# Nanobody substitutions against a peptidase C39 domain

A phenylalanine in a loop of the target sits amid the site discussed here, with aliphatic helix residues and charged side chains nearby. The target is a peptidase C39 domain-containing protein from the Microgenomates group, and the binder is a nanobody. Every structure and outcome below is computed, and none has been measured.

Target sequence: MLSSQLISMKPIKQDNPLGCAVACAAFILRITYGESLNLFKNGRNKANSTGFLCKEIIAVLEQIGFKYEYKHVNGKTKKKIRRLNSIVFLRRSKRYPRGHYMVRSANNRWMDPWINFPNKEIEAGCRGRLPERPIYGILEIE

Starting nanobody: DVQLVESGGGLVQPGGSLRLSCAASESISSFKRAAWYRQGPGEQRELVAVIFRRGYILYADSVKGRFTISRDNAKNMVYLLMSNLRPEDTAVYYCNRDGDDPWGQGTQVTVSS

A model of the two together, with the target as the first chain:
Amino acid sequence: MLSSQLISMKPIKQDNPLGCAVACAAFILRITYGESLNLFKNGRNKANSTGFLCKEIIAVLEQIGFKYEYKHVNGKTKKKIRRLNSIVFLRRSKRYPRGHYMVRSANNRWMDPWINFPNKEIEAGCRGRLPERPIYGILEIE
Amino acid sequence: DVQLVESGGGLVQPGGSLRLSCAASESISSFKRAAWYRQGPGEQRELVAVIFRRGYILYADSVKGRFTISRDNAKNMVYLLMSNLRPEDTAVYYCNRDGDDPWGQGTQVTVSS
């Protein structure tokens, strides 16, 4: 019983240095990272250069038929980011110079596409707590 | 717990066709996605086709142009129409929402001359 729940929430590692958003979308959509990357406009180049804005992630999810919005994390939205399949953007910091996206998974965990950052042999995993302050939440509205 | 039951498999000659069916125990209109997977002997399960709630469809490269996924919300059914079947399509085919447990028993498709 417990092992089936853990299997159902398989983490998805990012394959590109700035591809955490792509992995979060892949996780929500239950598709491969590569299939998700193909949904992003200029995705391969951006996943290696600029990364992705919250609105770009929303555009991909809307293309598939899932309505999302992004909000600043504050007292009103703090509980909403803990809903399954919410995405957070962690602020830029010494730990994450470019910021970082993570997605809410089952069992009150966060799927992290690069849990061993900055190790270049990228691994994904799940965390009980966010490793940095979230400043934006990307929230399903339907 | 949603139960998904696969049927429609069988033995078919190369170039033949089959339609697989997936019956759901509750309304599929609320499903965000429905998918077909397959698993050959000694292999890991692989995604074959997925249909999302609003009609967006993805296919594995190996089946593009030959397989068609569809859904019938009124009948609570998901289908996989397989055409121009090849021996490498031989596998147990599974229907699933999220690509994880629980899995049904699947339906065997065997393509052999």

Numbering is sequential along each chain, with no antibody scheme. Substitutions are always in the binder, and each trial is compared with the working design, the best so far.

## Trial 1: K32R

The binder's Lys32, in CDR1, lies against target Phe66 and forms a salt bridge with target Glu140. Arginine is predicted to be strongly advantageous and enters the working design. It keeps both interactions, and binder Arg53 now reaches Phe66 too. The flat guanidinium group probably suits a spot between an aromatic ring and a carboxylate.

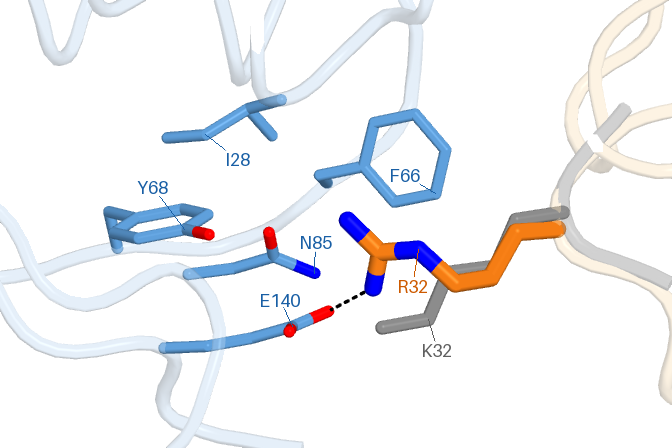
K32R, with the old side chain gray, the new one orange and target residues, including Phe66 and Glu140, blue. Only one of the repeated predictions is pictured each time, with dashes for its possible hydrogen bonds; the description keeps to bonds found in a majority of the models.

## Trial 2: D98G

Asp98, in CDR3, only grazes target Arg30. With glycine the design ranks lower. The faint contact remains, so the contacts offer no clear explanation.

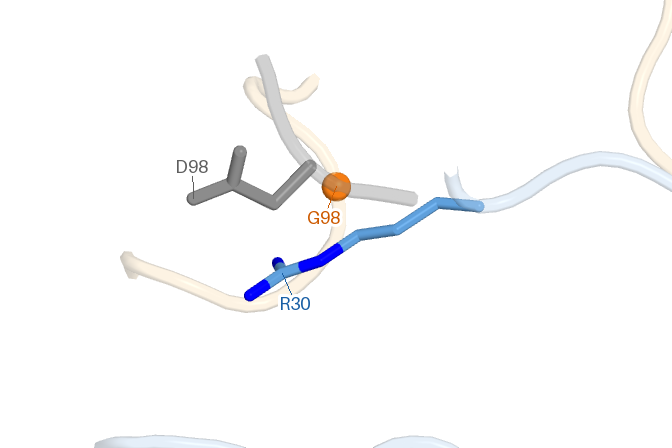
D98G beside target Arg30.

## Trial 3: V50T

Val50, in CDR2, has no lasting contact with the target. Threonine is predicted to be very damaging. It makes no lasting contact either, but binder Arg53 leaves target Phe66, so the effect may be indirect.

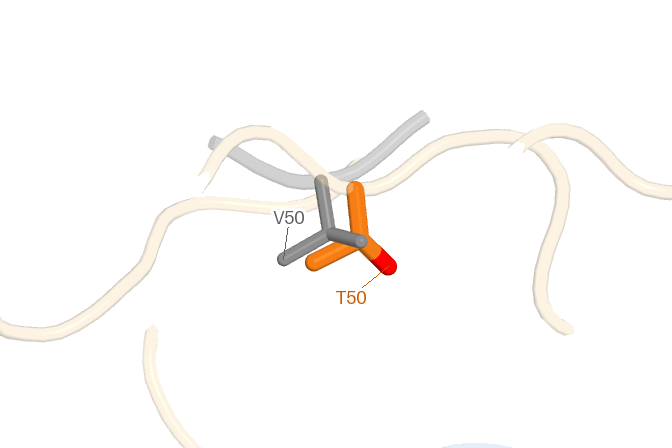
V50T, with no target residue close enough to draw.

## Trial 4: Y56W

Tyr56, in CDR2, rests against target Leu39, Gln63 and Ile64. The tryptophan variant ranks far lower. It touches the same residues, which leaves the cause unclear, though the larger ring may fit this helical surface poorly.

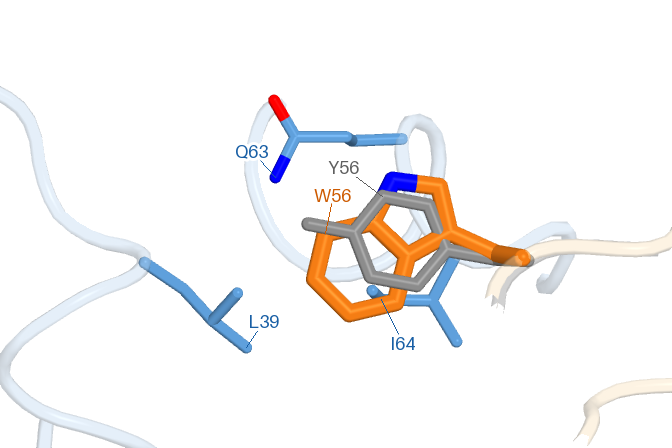
Y56W with target Leu39, Gln63 and Ile64.

## Trial 5: F52W/R54K/D101G

In CDR2, Phe52 sits on target Leu29, Ile64 and Phe66, and Arg54 on target Gly65; Asp101 in CDR3 has no steady partner. The combination is predicted to bind worse. Trp52 trades Leu29 for Ile31, Lys54 stays on Gly65, Gly101 adds nothing, and binder Arg53 loses Phe66. The bulkier ring may be to blame, but no substitution is isolated.

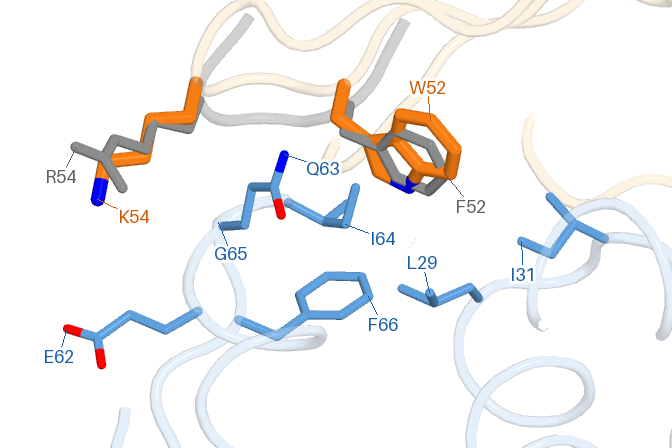
F52W and R54K near target Leu29, Ile31, Ile64, Gly65 and Phe66.

## Trial 6: D98S

Asp98, lightly touching target Arg30, now becomes serine. This is predicted to be damaging. Ser98 lies against Arg30 and its backbone hydrogen-bonds to target Ser8, but the nanobody shifts and its Arg53 leaves target Phe66. The new contacts apparently fail to pay for the rearrangement.

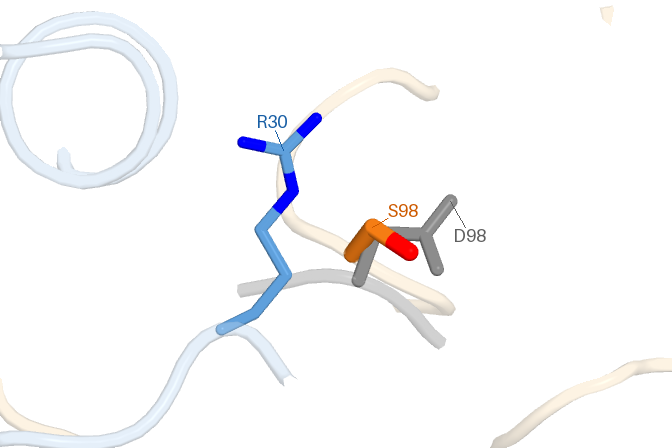
D98S beside target Arg30.

## Trial 7: A34M/F52Y/D98G

Ala34, in CDR1, has no steady target contact, Phe52 covers target Leu29, Ile64 and Phe66, and Asp98 brushes target Arg30. The set is predicted to be tolerated, with no real gain, and is not kept.

Tyr52 retains the hydrophobic contacts and adds a hydrogen bond to the Leu29 backbone, while positions 34 and 98 gain nothing. Binder Arg33 loses its hydrogen bonds to the backbone of Leu29 and Arg30, and ends up near the positive charge of Arg30. Binder Arg53 also loses Phe66. Gains and losses may cancel.

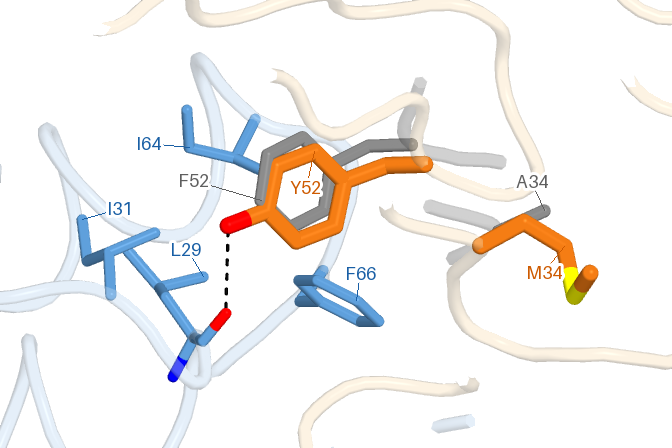
F52Y and A34M, with target Leu29, Ile31, Ile64 and Phe66.

## Trial 8: R33M/F52Y/L58I

Arg33, in CDR1, hydrogen-bonds to the backbone of target Leu29 and Arg30 and lies along Arg30. Phe52 covers the same hydrophobic patch as before, and Leu58 in CDR2 touches target Ile31. The variant is predicted to bind better, and all three substitutions join the working design.

Met33 nestles against Leu29 and Arg30, and Tyr52 again bonds to the Leu29 backbone. Ile58 reaches target Ile31, Glu35 and Leu39, and the binder's framework Leu47 meets Ile31, although binder Arg53 loses Phe66. Plausibly, methionine lets tyrosine take over the backbone bond without leaving a positive charge beside Arg30. The credit still belongs to the set.

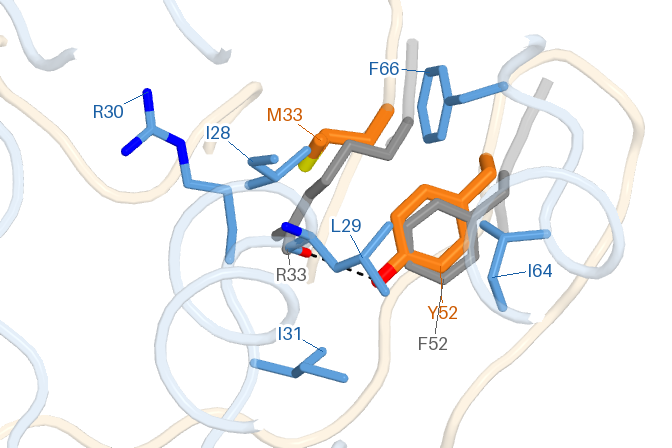
F52Y and R33M near target Leu29, Arg30, Ile64 and Phe66.

## Trial 9: Y52F/Y56F/D101E

Tyr52 bonds to the target's Leu29 backbone, Tyr56 now bonds to target Gln63 while touching Ile64, and Asp101 contacts target Ser4. This variant ranks far lower. It cannot be placed reliably on the target, so its contacts are unknown. Removing both tyrosine hydroxyls is a plausible cause, though D101E may contribute.

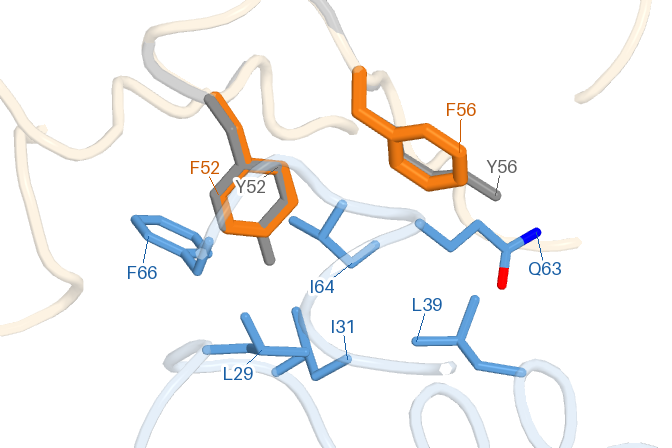
Y52F and Y56F near target Leu29, Gln63, Ile64 and Phe66.

## Trial 10: R32L

Arg32 lies on target Phe66 and pairs with target Glu140. With leucine, the design is predicted to bind much worse, and no trustworthy arrangement of the complex emerges. Leucine is shorter and cannot form the salt bridge that lysine and arginine share, suggesting that hydrophobicity alone is insufficient here.

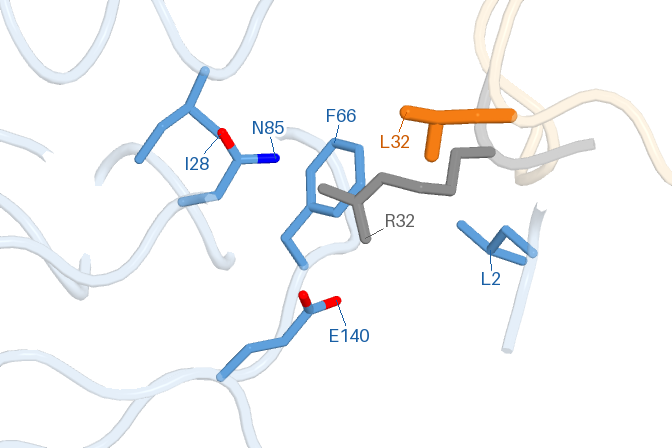
R32L with target Phe66 and Glu140.

## Trial 11: D98G

In the current working design, the backbone of Asp98 hydrogen-bonds to target Arg30. Glycine this time ranks higher and is carried forward.

The bond survives, as it needs no side chain, while binder Arg53 regains target Phe66 and binder Tyr56 regains target Leu39. Glycine may let the loop settle more easily now that this bond is present. The same substitution ranked lower in trial 2, so its value depends on the surrounding design.

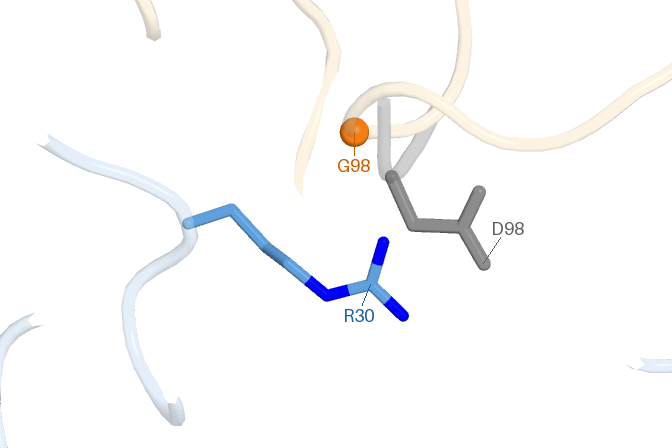
D98G next to target Arg30.

## Trial 12: R54S/Y56S/D100E

Arg54 touches target Gly65, close to the like-charged Lys67. Tyr56 spans target Leu39, Gln63 and Ile64 and bonds to Gln63, while Asp100 in CDR3 forms a salt bridge with target Arg30. The changes are predicted to be tolerated, leaving the working design as it is.

Both serines hydrogen-bond to the Ile64 backbone, binder Ile58 gains Ile64, and Glu100 keeps the salt bridge. These new bonds and relief from Lys67 may offset losing the ring and the contact of binder Arg53 with Phe66.

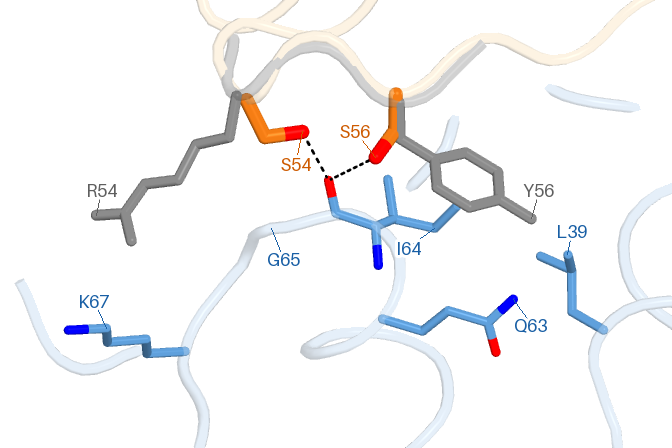
Y56S and R54S near target Gln63, Ile64, Gly65 and Lys67.

## Trial 13: V50T/R54S/D100E

Val50 now skims target Ile31, Arg54 lies on target Gly65, and Asp100 pairs with target Arg30. The variant ranks about level and is not adopted.

Thr50 still skims Ile31, and Ser54 bonds to the target's Ile64 backbone. Glu100 gives up the salt bridge to touch target Ile7, and binder Arg53 loses Phe66. The heavy cost of V50T in trial 3 does not recur, perhaps because of the altered background or the accompanying substitutions.

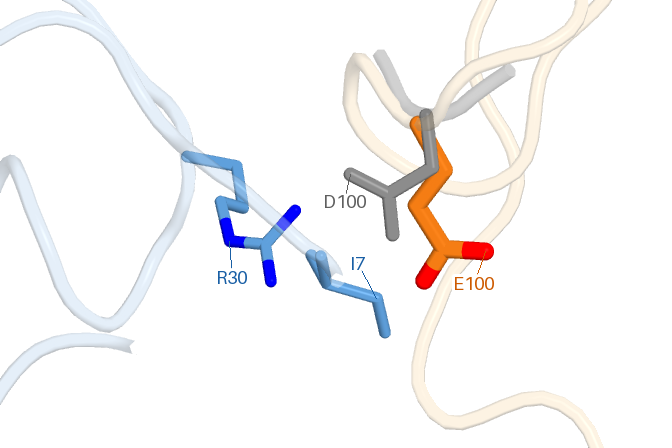
D100E with target Ile7 and Arg30.

## Trial 14: R53H/Y56L/Y59K

Arg53 rests on target Phe66, Tyr56 spans target Leu39, Gln63 and Ile64, and Tyr59 just reaches target Glu35. Together these CDR2 substitutions are predicted to be damaging.

His53 keeps Phe66 and adds a bond to the target's Gly65 backbone, while Lys59 forms no salt bridge with Glu35. Leu56 retains only Ile64. Unlike serine, it offers no replacement hydrogen bond, which could explain the drop, although its effect is not isolated.

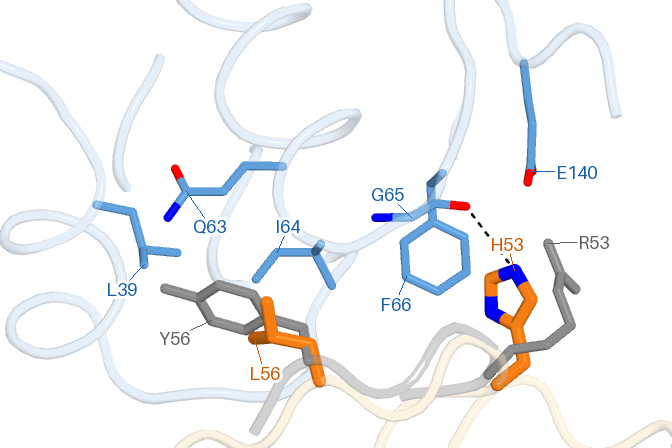
Y56L and R53H near target Leu39, Gln63, Ile64, Gly65 and Phe66.

## Trial 15: A34M/V50T/D100E

Ala34 lacks a steady partner, Val50 grazes target Ile31, and Asp100 pairs with target Arg30. Predicted binding is essentially unchanged, so the working design stands. Met34 and Thr50 add no contacts, Glu100 lies along Arg30 with the salt bridge intact, and binder Arg53 leaves Phe66. The preserved charge pairing may help explain the even result.

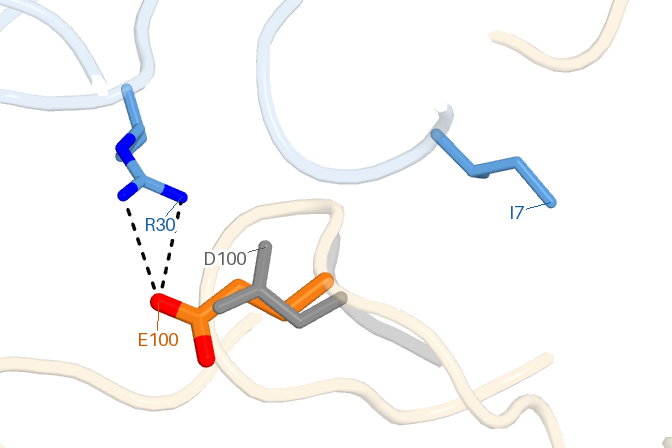
D100E near target Arg30 and Ile7.

## Trial 16: A34M/Y56S/D100E

Ala34 is away from the target, Tyr56 covers target Leu39, Gln63 and Ile64, and Asp100 bridges to target Arg30. This set is predicted to be tolerated but brings no advantage, and is not kept.

Met34 finds no partner, Glu100 holds the bridge, and binder Arg53 loses Phe66. As in trial 12, Ser56 bonds to the Ile64 backbone and binder Ile58 gains Ile64, probably compensating for the missing ring.

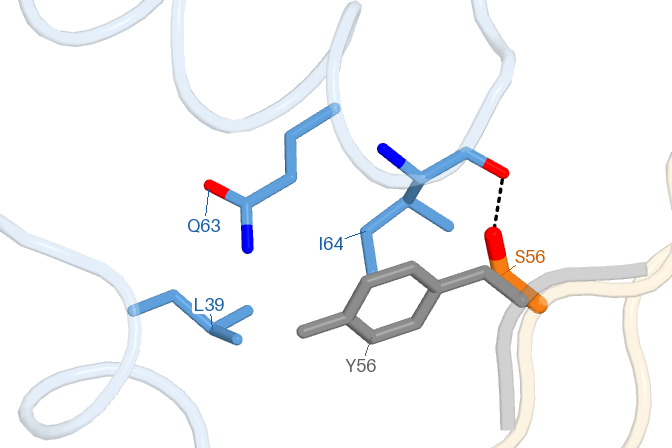
Y56S with target Leu39, Gln63 and Ile64.

## What this target wants from a binder

The best design is the one from trial 11, carrying K32R/R33M/F52Y/L58I/D98G. It ranks far above the start, and its interface is predicted with confidence.

Final nanobody: DVQLVESGGGLVQPGGSLRLSCAASESISSFRMAAWYRQGPGEQRELVAVIYRRGYIIYADSVKGRFTISRDNAKNMVYLLMSNLRPEDTAVYYCNRGGDDPWGQGTQVTVSS

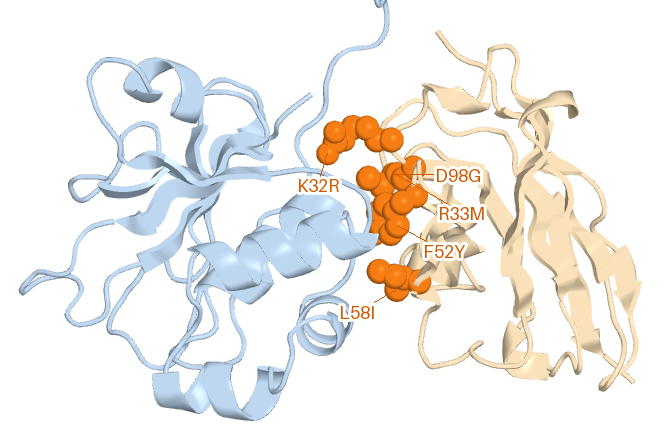
The final complex, with the target pale blue, the binder pale orange and side chains that differ from the start as orange spheres.

The predictions most clearly favor arginine at binder position 32, where it meets target Phe66 and Glu140. As a group, they favor uncharged Met33 beside target Arg30, Tyr52 covering target Leu29, Ile64 and Phe66 while bonding to the Leu29 backbone, and Ile58 on target Ile31, Glu35 and Leu39. With those in place, glycine is preferred at 98, whose backbone engages Arg30.

Binder position 56 seems to suit a hydroxyl-bearing side chain, either tyrosine or, in the combinations tried, serine. Either acidic residue at 100 can pair with Arg30, though that bridge appears dispensable in one combination, as does the contact between binder Arg53 and Phe66 in several.

The predictions argue against leucine at 32, tryptophan at 56 and the set that strips the hydroxyls from 52 and 56 together. Threonine at 50 and serine at 98 were also costly when tried alone in an earlier design.